User: A glutamate on one strand of the glycine cleavage system H protein from Actinomycetes lies where all three binding loops of my nanobody meet.

Target: MIPEELRYTDEHAWVATKTDVLVRVGVTEYAQQQYGEVAAVRLPEVGDRVEVGAAVGEVDADDTADLYAPVSGEVVAVNDAVAEQADLLNSDPYGEGWLYEVEVDDPDALEALLDADAYQSITAA

Starting nanobody: QVQLQESGGGLVQPGGSLRLSCAASGRTENIASMSWFRQAPGKEREFVATAFWSSGSTFYADSVQGRFTVSRDNAKNTVYLQMNSLKPEDTAVYYCAILIIVSRTTVEHYWGQGTQVTVSS

Co-folded model of the target and the binder:
Amino acid sequence: MIPEELRYTDEHAWVATKTDVLVRVGVTEYAQQQYGEVAAVRLPEVGDRVEVGAAVGEVDADDTADLYAPVSGEVVAVNDAVAEQADLLNSDPYGEGWLYEVEVDDPDALEALLDADAYQSITAA
Amino acid sequence: QVQLQESGGGLVQPGGSLRLSCAASGRTENIASMSWFRQAPGKEREFVATAFWSSGSTFYADSVQGRFTVSRDNAKNTVYLQMNSLKPEDTAVYYCAILIIVSRTTVEHYWGQGTQVTVSS
């Protein structure tokens, strides 16, 4: 499932616009399937700066995988529920399995993200 | 719970300057940022500038880079926009916005009512 209203990266992050400058970030269902059952998630902290393409967290599943930031900005919220119970990411990656929220440095950077059709193309190969 | 009051708008000739202010009152204990947006007639609202509250870092839309300066006064919970070298395309209603961190999981976003800037000969 690839929600039409979200934007995506080729590193399998999804991005939901909450306001003009605020985005919510998670991992796609495809990524969760590639990881296998996620046992733990390490998230950034509120106040951290993140840079697009840099590793900002990890998931522990069959192996450890890095989480890469889809945009540059400041982390303004984190999902404590998924840090306490990683099963939310396994069962509901687009909903309760969200990971963190970022205030973006430049909202125009969102235009560079993949739409659902483009993301489907990279996962269908 | 948060009120924003913009001021400083008006009519100015091309090449002129204006300084906008926006003061925040109410529940303002943990400001993440204050920002400026603008909306011209018939256009979508667009980002102008942001001042991040803790670091003091500033970011600008390309269309205003080098002409506008955003600054903050943390003691007064106030953000300013100094607009220099104004052009007719800067004509818009300018809105102040604030992002408040309420908890580790929750942020709130508030908007002002806007102030008109008109650049016309």

What holds them together?

Advisor: Every structure and binding effect here is a computed estimate, not a measurement. That glutamate, target Glu103, hydrogen-bonds to binder Ser33 and touches binder Phe52 and Leu99. CDR3 covers the target's hydrophobic Leu22 and Val76, while the binder's framework meets target Asp20 and Val21.

User: For the first round, how would you describe the impact of Phe59Thr on binding?

Advisor: Strongly negative, the prediction says. Binder Phe59, in CDR2, rests against target Asp105, and with threonine no reliable complex emerges. The small side chain probably cannot replace the ring's broad surface.

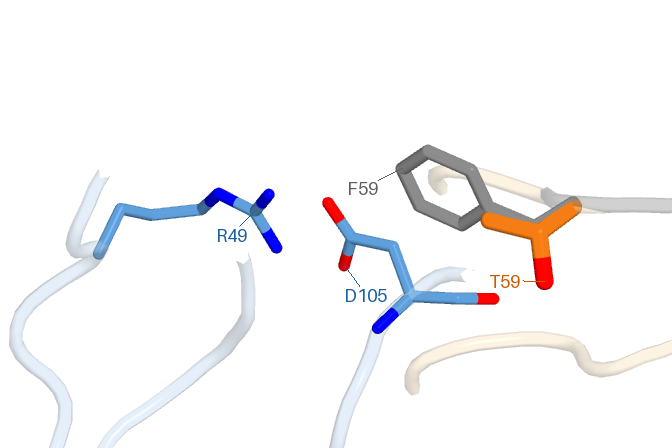
Phe59Thr overlaid on the earlier pose near target Arg49 and Asp105, with the old side chain gray, the new one orange and target residues blue. These views use one predicted model apiece and draw its polar contacts as dashes; the text goes by what most predictions agree on, which may be fewer bonds.

User: Classify binding after Ser35Thr/Thr106Gln as increased, decreased or unchanged.

Advisor: Predicted to be about unchanged. Before and after, CDR1 position 35 only grazes target Glu103, and CDR3 position 106 grazes target Ala77. Binder Ile101 gains contact with target Val46, while binder His109 loses its hydrogen bond to target Thr19. The starting sequence remains the working design.

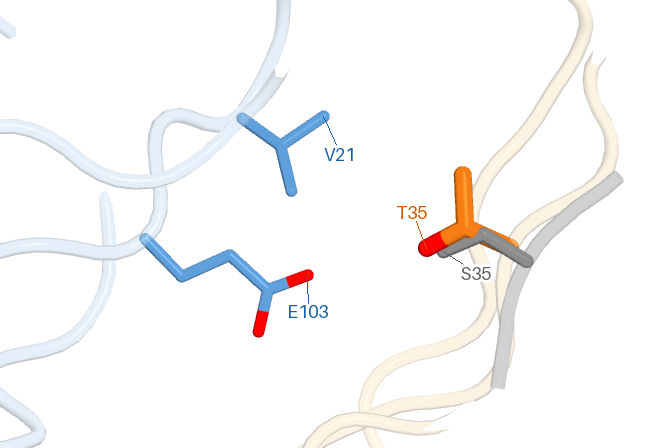
Ser35Thr beside target Val21 and Glu103.

User: Would the nanobody bind better or worse after Phe52Tyr/Val107Ala?

Advisor: Far worse, as modelled. In CDR2, Phe52 lies against target Glu74 and Glu103, and in CDR3, Val107 covers target Leu22 and Val76. The variant has no convincing placement, so its contacts cannot show what causes the loss.

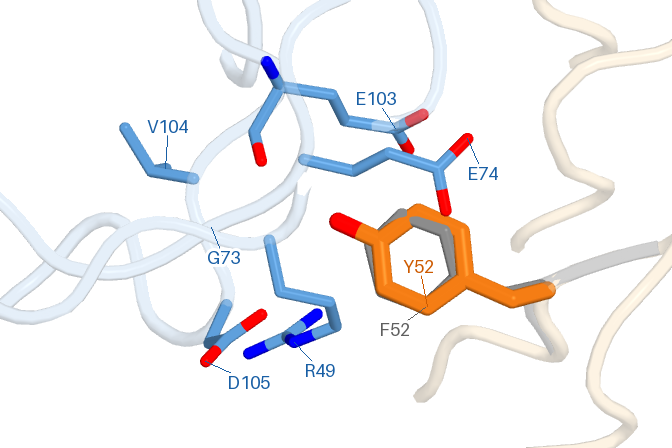
Phe52Tyr overlaid on the earlier pose, near target Glu74, Glu103 and Asp105.

User: Does Phe59Val strengthen or weaken the complex?

Advisor: It is predicted to weaken it greatly, leaving no dependable pose. Valine is hydrophobic but short, which suggests that the contact with target Asp105 needs the ring's reach or flat shape.

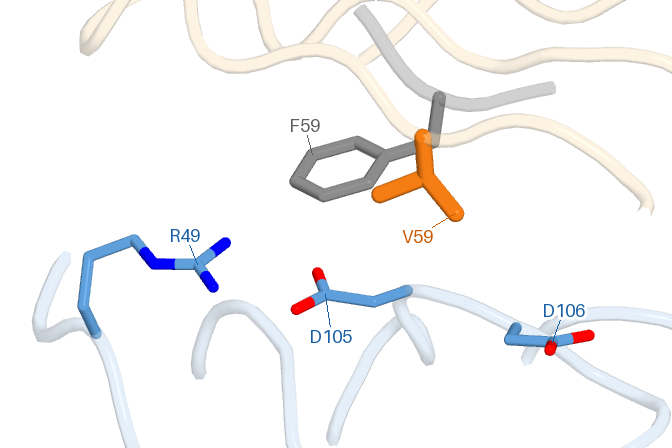
Phe59Val with target Arg49, Asp105 and Asp106.

User: Does Ser35Asn/Val107Tyr bind less well than the working design?

Advisor: Yes, much less well in the prediction, with no trustworthy arrangement. Tyrosine may be too bulky where valine meets target Leu22 and Val76, but the asparagine replacing serine near target Glu103 could also be responsible.

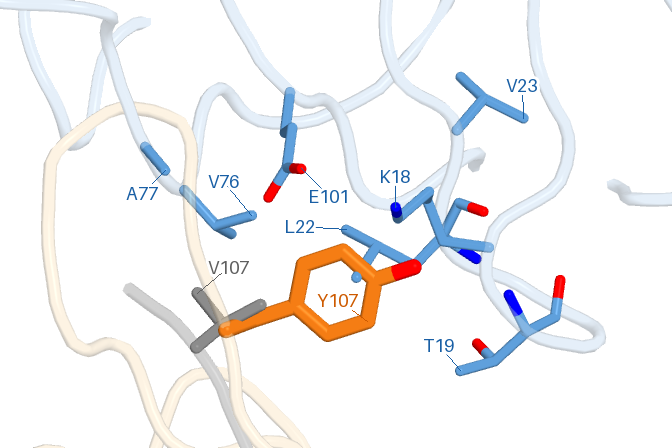
Val107Tyr overlaid on the earlier pose, near target Leu22 and Val76.

User: What impact does Val102Ile/His109Leu have?

Advisor: Positive, by prediction, and both CDR3 mutations enter the working design. Binder position 102 makes no lasting contact either way. Leu109 gives up histidine's hydrogen bond to target Thr19 but still leans on that residue. A nonpolar side chain may fit better there, although neither mutation is tested alone.

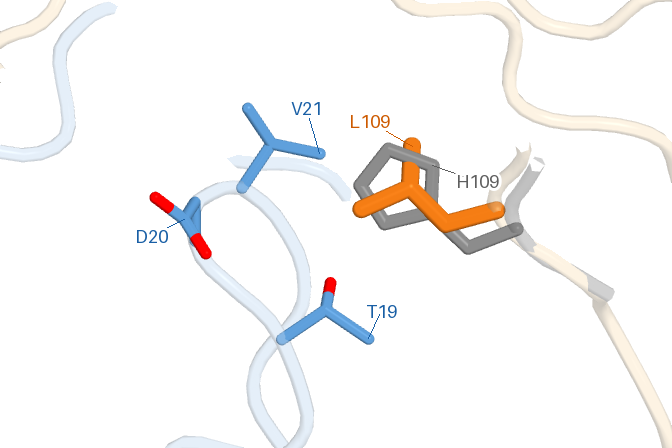
His109Leu beside target Thr19, Asp20 and Val21.

User: Is binding increased, decreased or unchanged with Thr50Ile/Phe59Asp?

Advisor: Computed binding is sharply decreased, and the pose becomes uncertain. Thr50, in CDR2, only brushes target Glu103. Asp59 removes the ring and would put a negative charge beside target Asp105, a plausible cause, though the isoleucine may contribute.

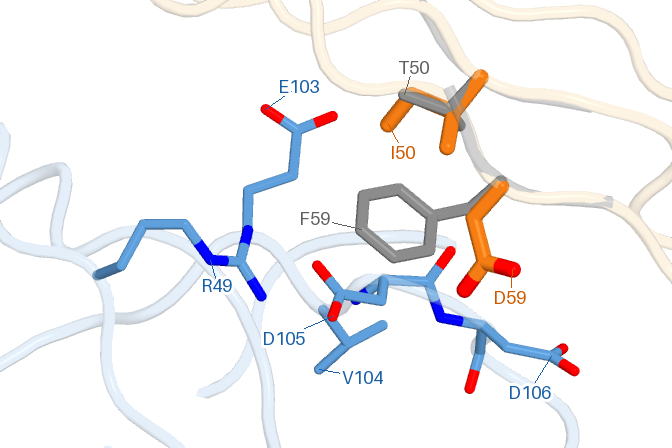
Thr50Ile/Phe59Asp overlaid on the earlier pose, near target Glu103, Asp105 and Asp106.

User: Would it bind better or worse with Phe52Tyr alone?

Advisor: Neither, it is expected to be similar. The ring keeps its contacts with target Glu74 and Glu103 and now reaches Asp105. Tyrosine also hydrogen-bonds to target Asp105 and to the backbone of Glu103 and Asp105. These bonds may only repay the cost of displacing water, and the mutation is not kept this round.

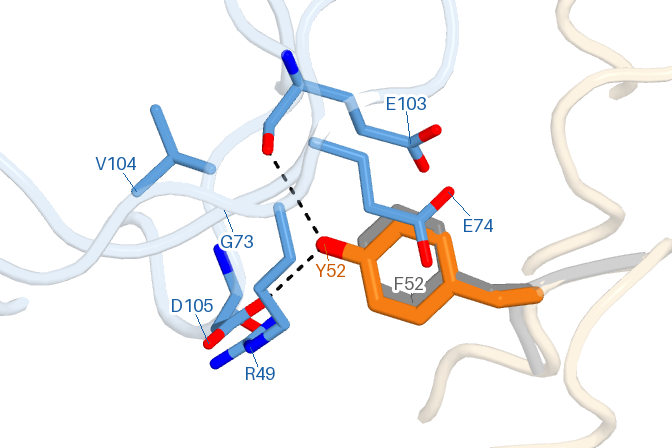
Phe52Tyr among target Glu74, Glu103 and Asp105.

User: Does Ala32Asn/Phe52Tyr strengthen or weaken the complex?

Advisor: It strengthens the modelled complex, and both mutations are carried forward. In CDR1, Ala32 hardly reaches target Val76 and Glu103, whereas asparagine sits against Val76 and hydrogen-bonds to target Glu74 and Glu103. Binder Tyr52 again bonds to target Asp105 and the Glu103 backbone. Since tyrosine alone changes little, the gain appears to need asparagine, whose amide can donate hydrogen bonds to carboxylates.

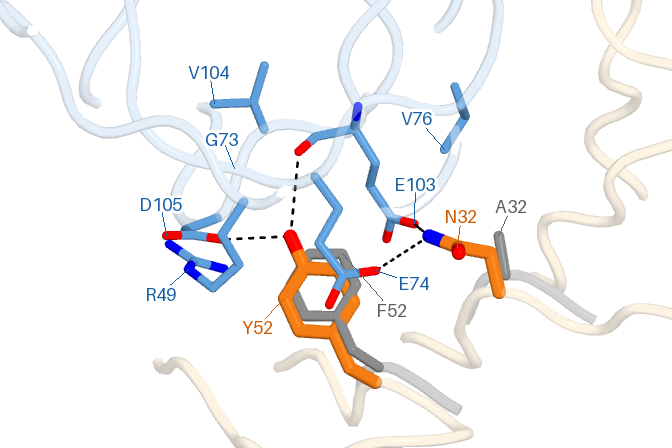
Ala32Asn/Phe52Tyr with target Glu74, Val76, Glu103 and Asp105.

User: Does the Asn30Gly variant bind less well than the working design?

Advisor: No, predicted binding is about the same. Neither residue at this CDR1 position keeps in touch with the target, and the working design retains asparagine.

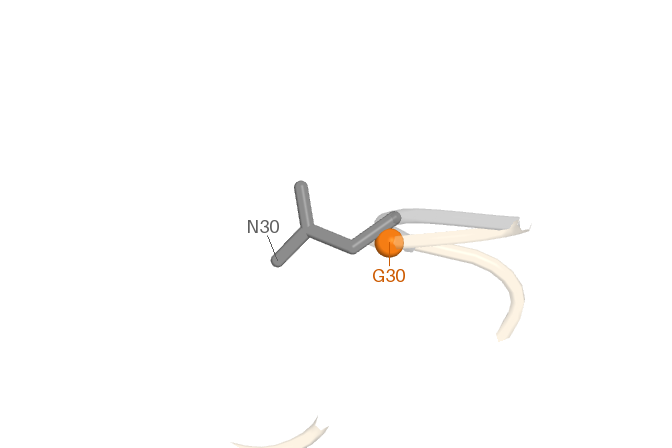
Asn30Gly, with no target residue near enough to draw.

User: How would you describe the impact of Phe59Leu/Arg104Phe?

Advisor: Very negative, according to the prediction, with no credible pose. Binder Arg104, in CDR3, forms salt bridges with target Glu45 and Asp80 and pairs its backbone with that of target Val78. Phenylalanine cannot make salt bridges, but the ring against target Asp105 is removed too, so the blame cannot be divided.

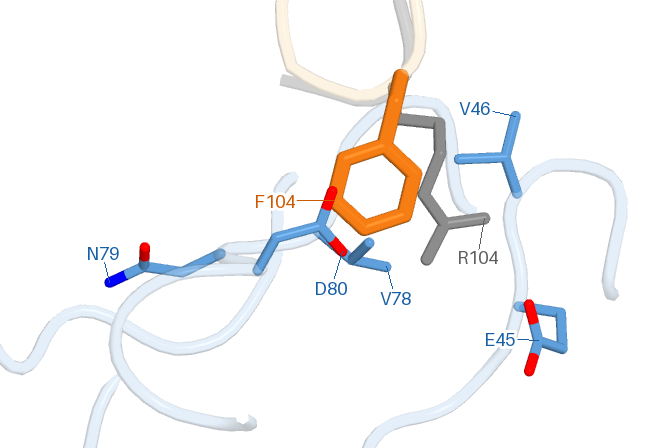
Arg104Phe overlaid on the earlier pose, near target Glu45, Val78 and Asp80.

User: Classify the effect of Phe59Gly/Val107Ile.

Advisor: Expected binding is greatly decreased, and the binder finds no reliable position. Glycine leaves no side chain to meet target Asp105, in line with the other losses at binder position 59. Any effect of isoleucine near target Leu22 and Val76 cannot be separated from that.

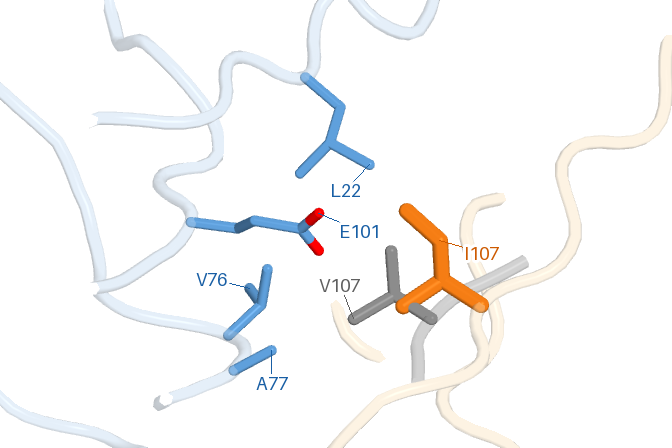
Val107Ile beside target Leu22 and Val76.

User: Better or worse after Val107Ala alone?

Advisor: Better, as computed, and it joins the working design. Alanine keeps the contact with target Val76 and loses the one with Leu22, which does not explain the gain. Together with Phe52Tyr, this same mutation fares badly in the starting sequence, so its effect seems to depend on the other mutations now present.

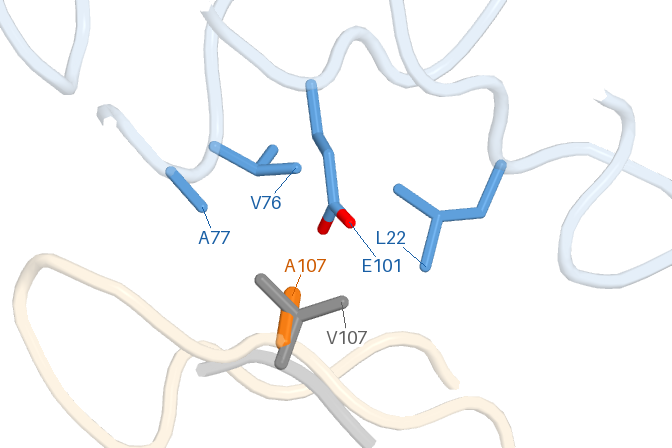
Val107Ala with target Leu22, Val76 and Ala77.

User: Does Asn32Thr/Ile101Tyr strengthen or weaken the complex?

Advisor: It weakens it considerably in the prediction. Binder Thr32 still touches target Val76 but lacks the hydrogen bond to Glu103. In CDR3, Tyr101 keeps target Val76, trades Val46 for Ala77 and hydrogen-bonds to target Glu101.

Other contacts shift too. Binder Ser55 gains bonds to target Glu74, binder Leu99 exchanges target Val76 for Val21, and binder Phe37 leaves target Asp20. The new bonds apparently do not offset the losses, and either mutation could be at fault.

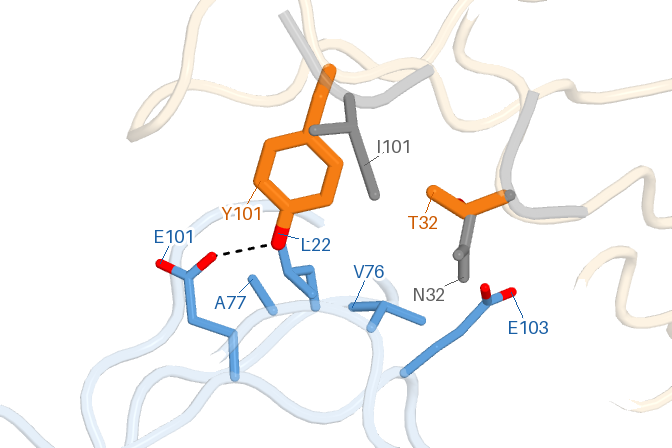
Asn32Thr/Ile101Tyr near target Val76, Glu101 and Glu103, with the old binder overlaid on the new pose.

User: Does the Leu109Arg variant bind less well than the working design?

Advisor: Yes, it is predicted to bind far less well. Leucine lies against target Thr19 and Val21, whereas arginine forms salt bridges with target Glu74 and Glu103 in a different pose. That rearrangement probably costs more than the charge pairs return.

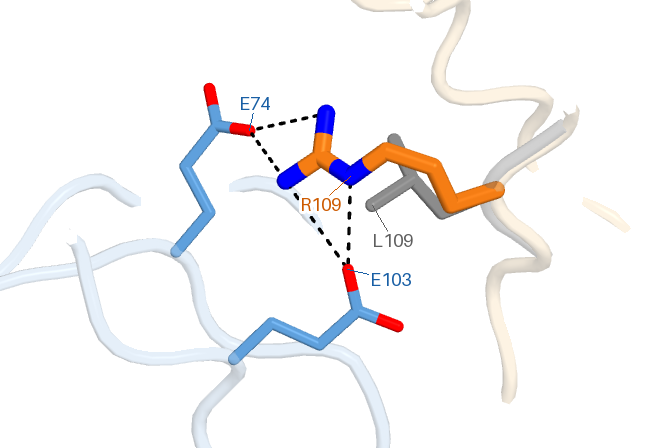
Leu109Arg near target Glu74 and Glu103, with the old binder overlaid on the new pose.

User: Which design comes out best?

Advisor: The one carrying Ala32Asn/Phe52Tyr/Val102Ile/Val107Ala/His109Leu. It is predicted to bind far better than the start, with a confidently modelled interface.

Its sequence: QVQLQESGGGLVQPGGSLRLSCAASGRTENINSMSWFRQAPGKEREFVATAYWSSGSTFYADSVQGRFTVSRDNAKNTVYLQMNSLKPEDTAVYYCAILIIISRTTAELYWGQGTQVTVSS

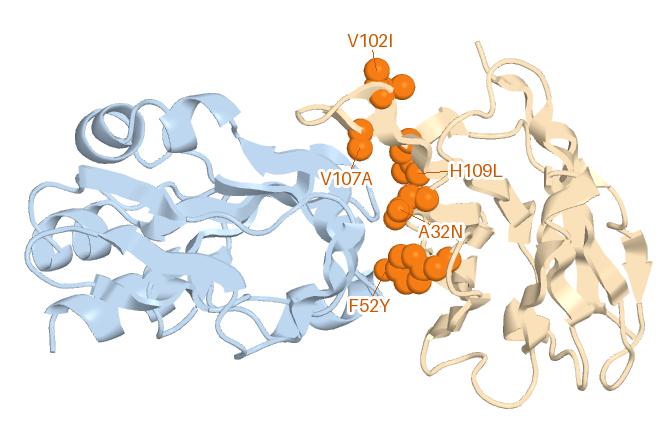
The whole final complex, with the target pale blue, the binder pale orange and side chains that differ from the start as orange spheres.

User: What does this target want from a binder?

Advisor: The predictions favor neutral hydrogen-bond donors around target Glu103, supplied by binder Asn32 and Ser33, with an aromatic ring alongside at position 52. They also favor keeping binder Phe59 against target Asp105, since every variant lacking it does far worse.

On the hydrophobic side, they favor aliphatic binder residues: Leu99, Ile101 and, in this background, the small Ala107 over target Val76, plus Leu109 against target Thr19 and Val21. Binder Phe37, Phe47 and Trp111 add framework packing, while binder Arg45 and Arg104 pair with target Asp20 and Asp80 respectively, though none of these five is tested alone.

The predictions argue against small side chains at binder position 59 and arginine at 109, however acidic the target is. Less certainly, since each comes with a second mutation, they also disfavor tyrosine at binder positions 101 and 107, and giving up Asn32 or Arg104.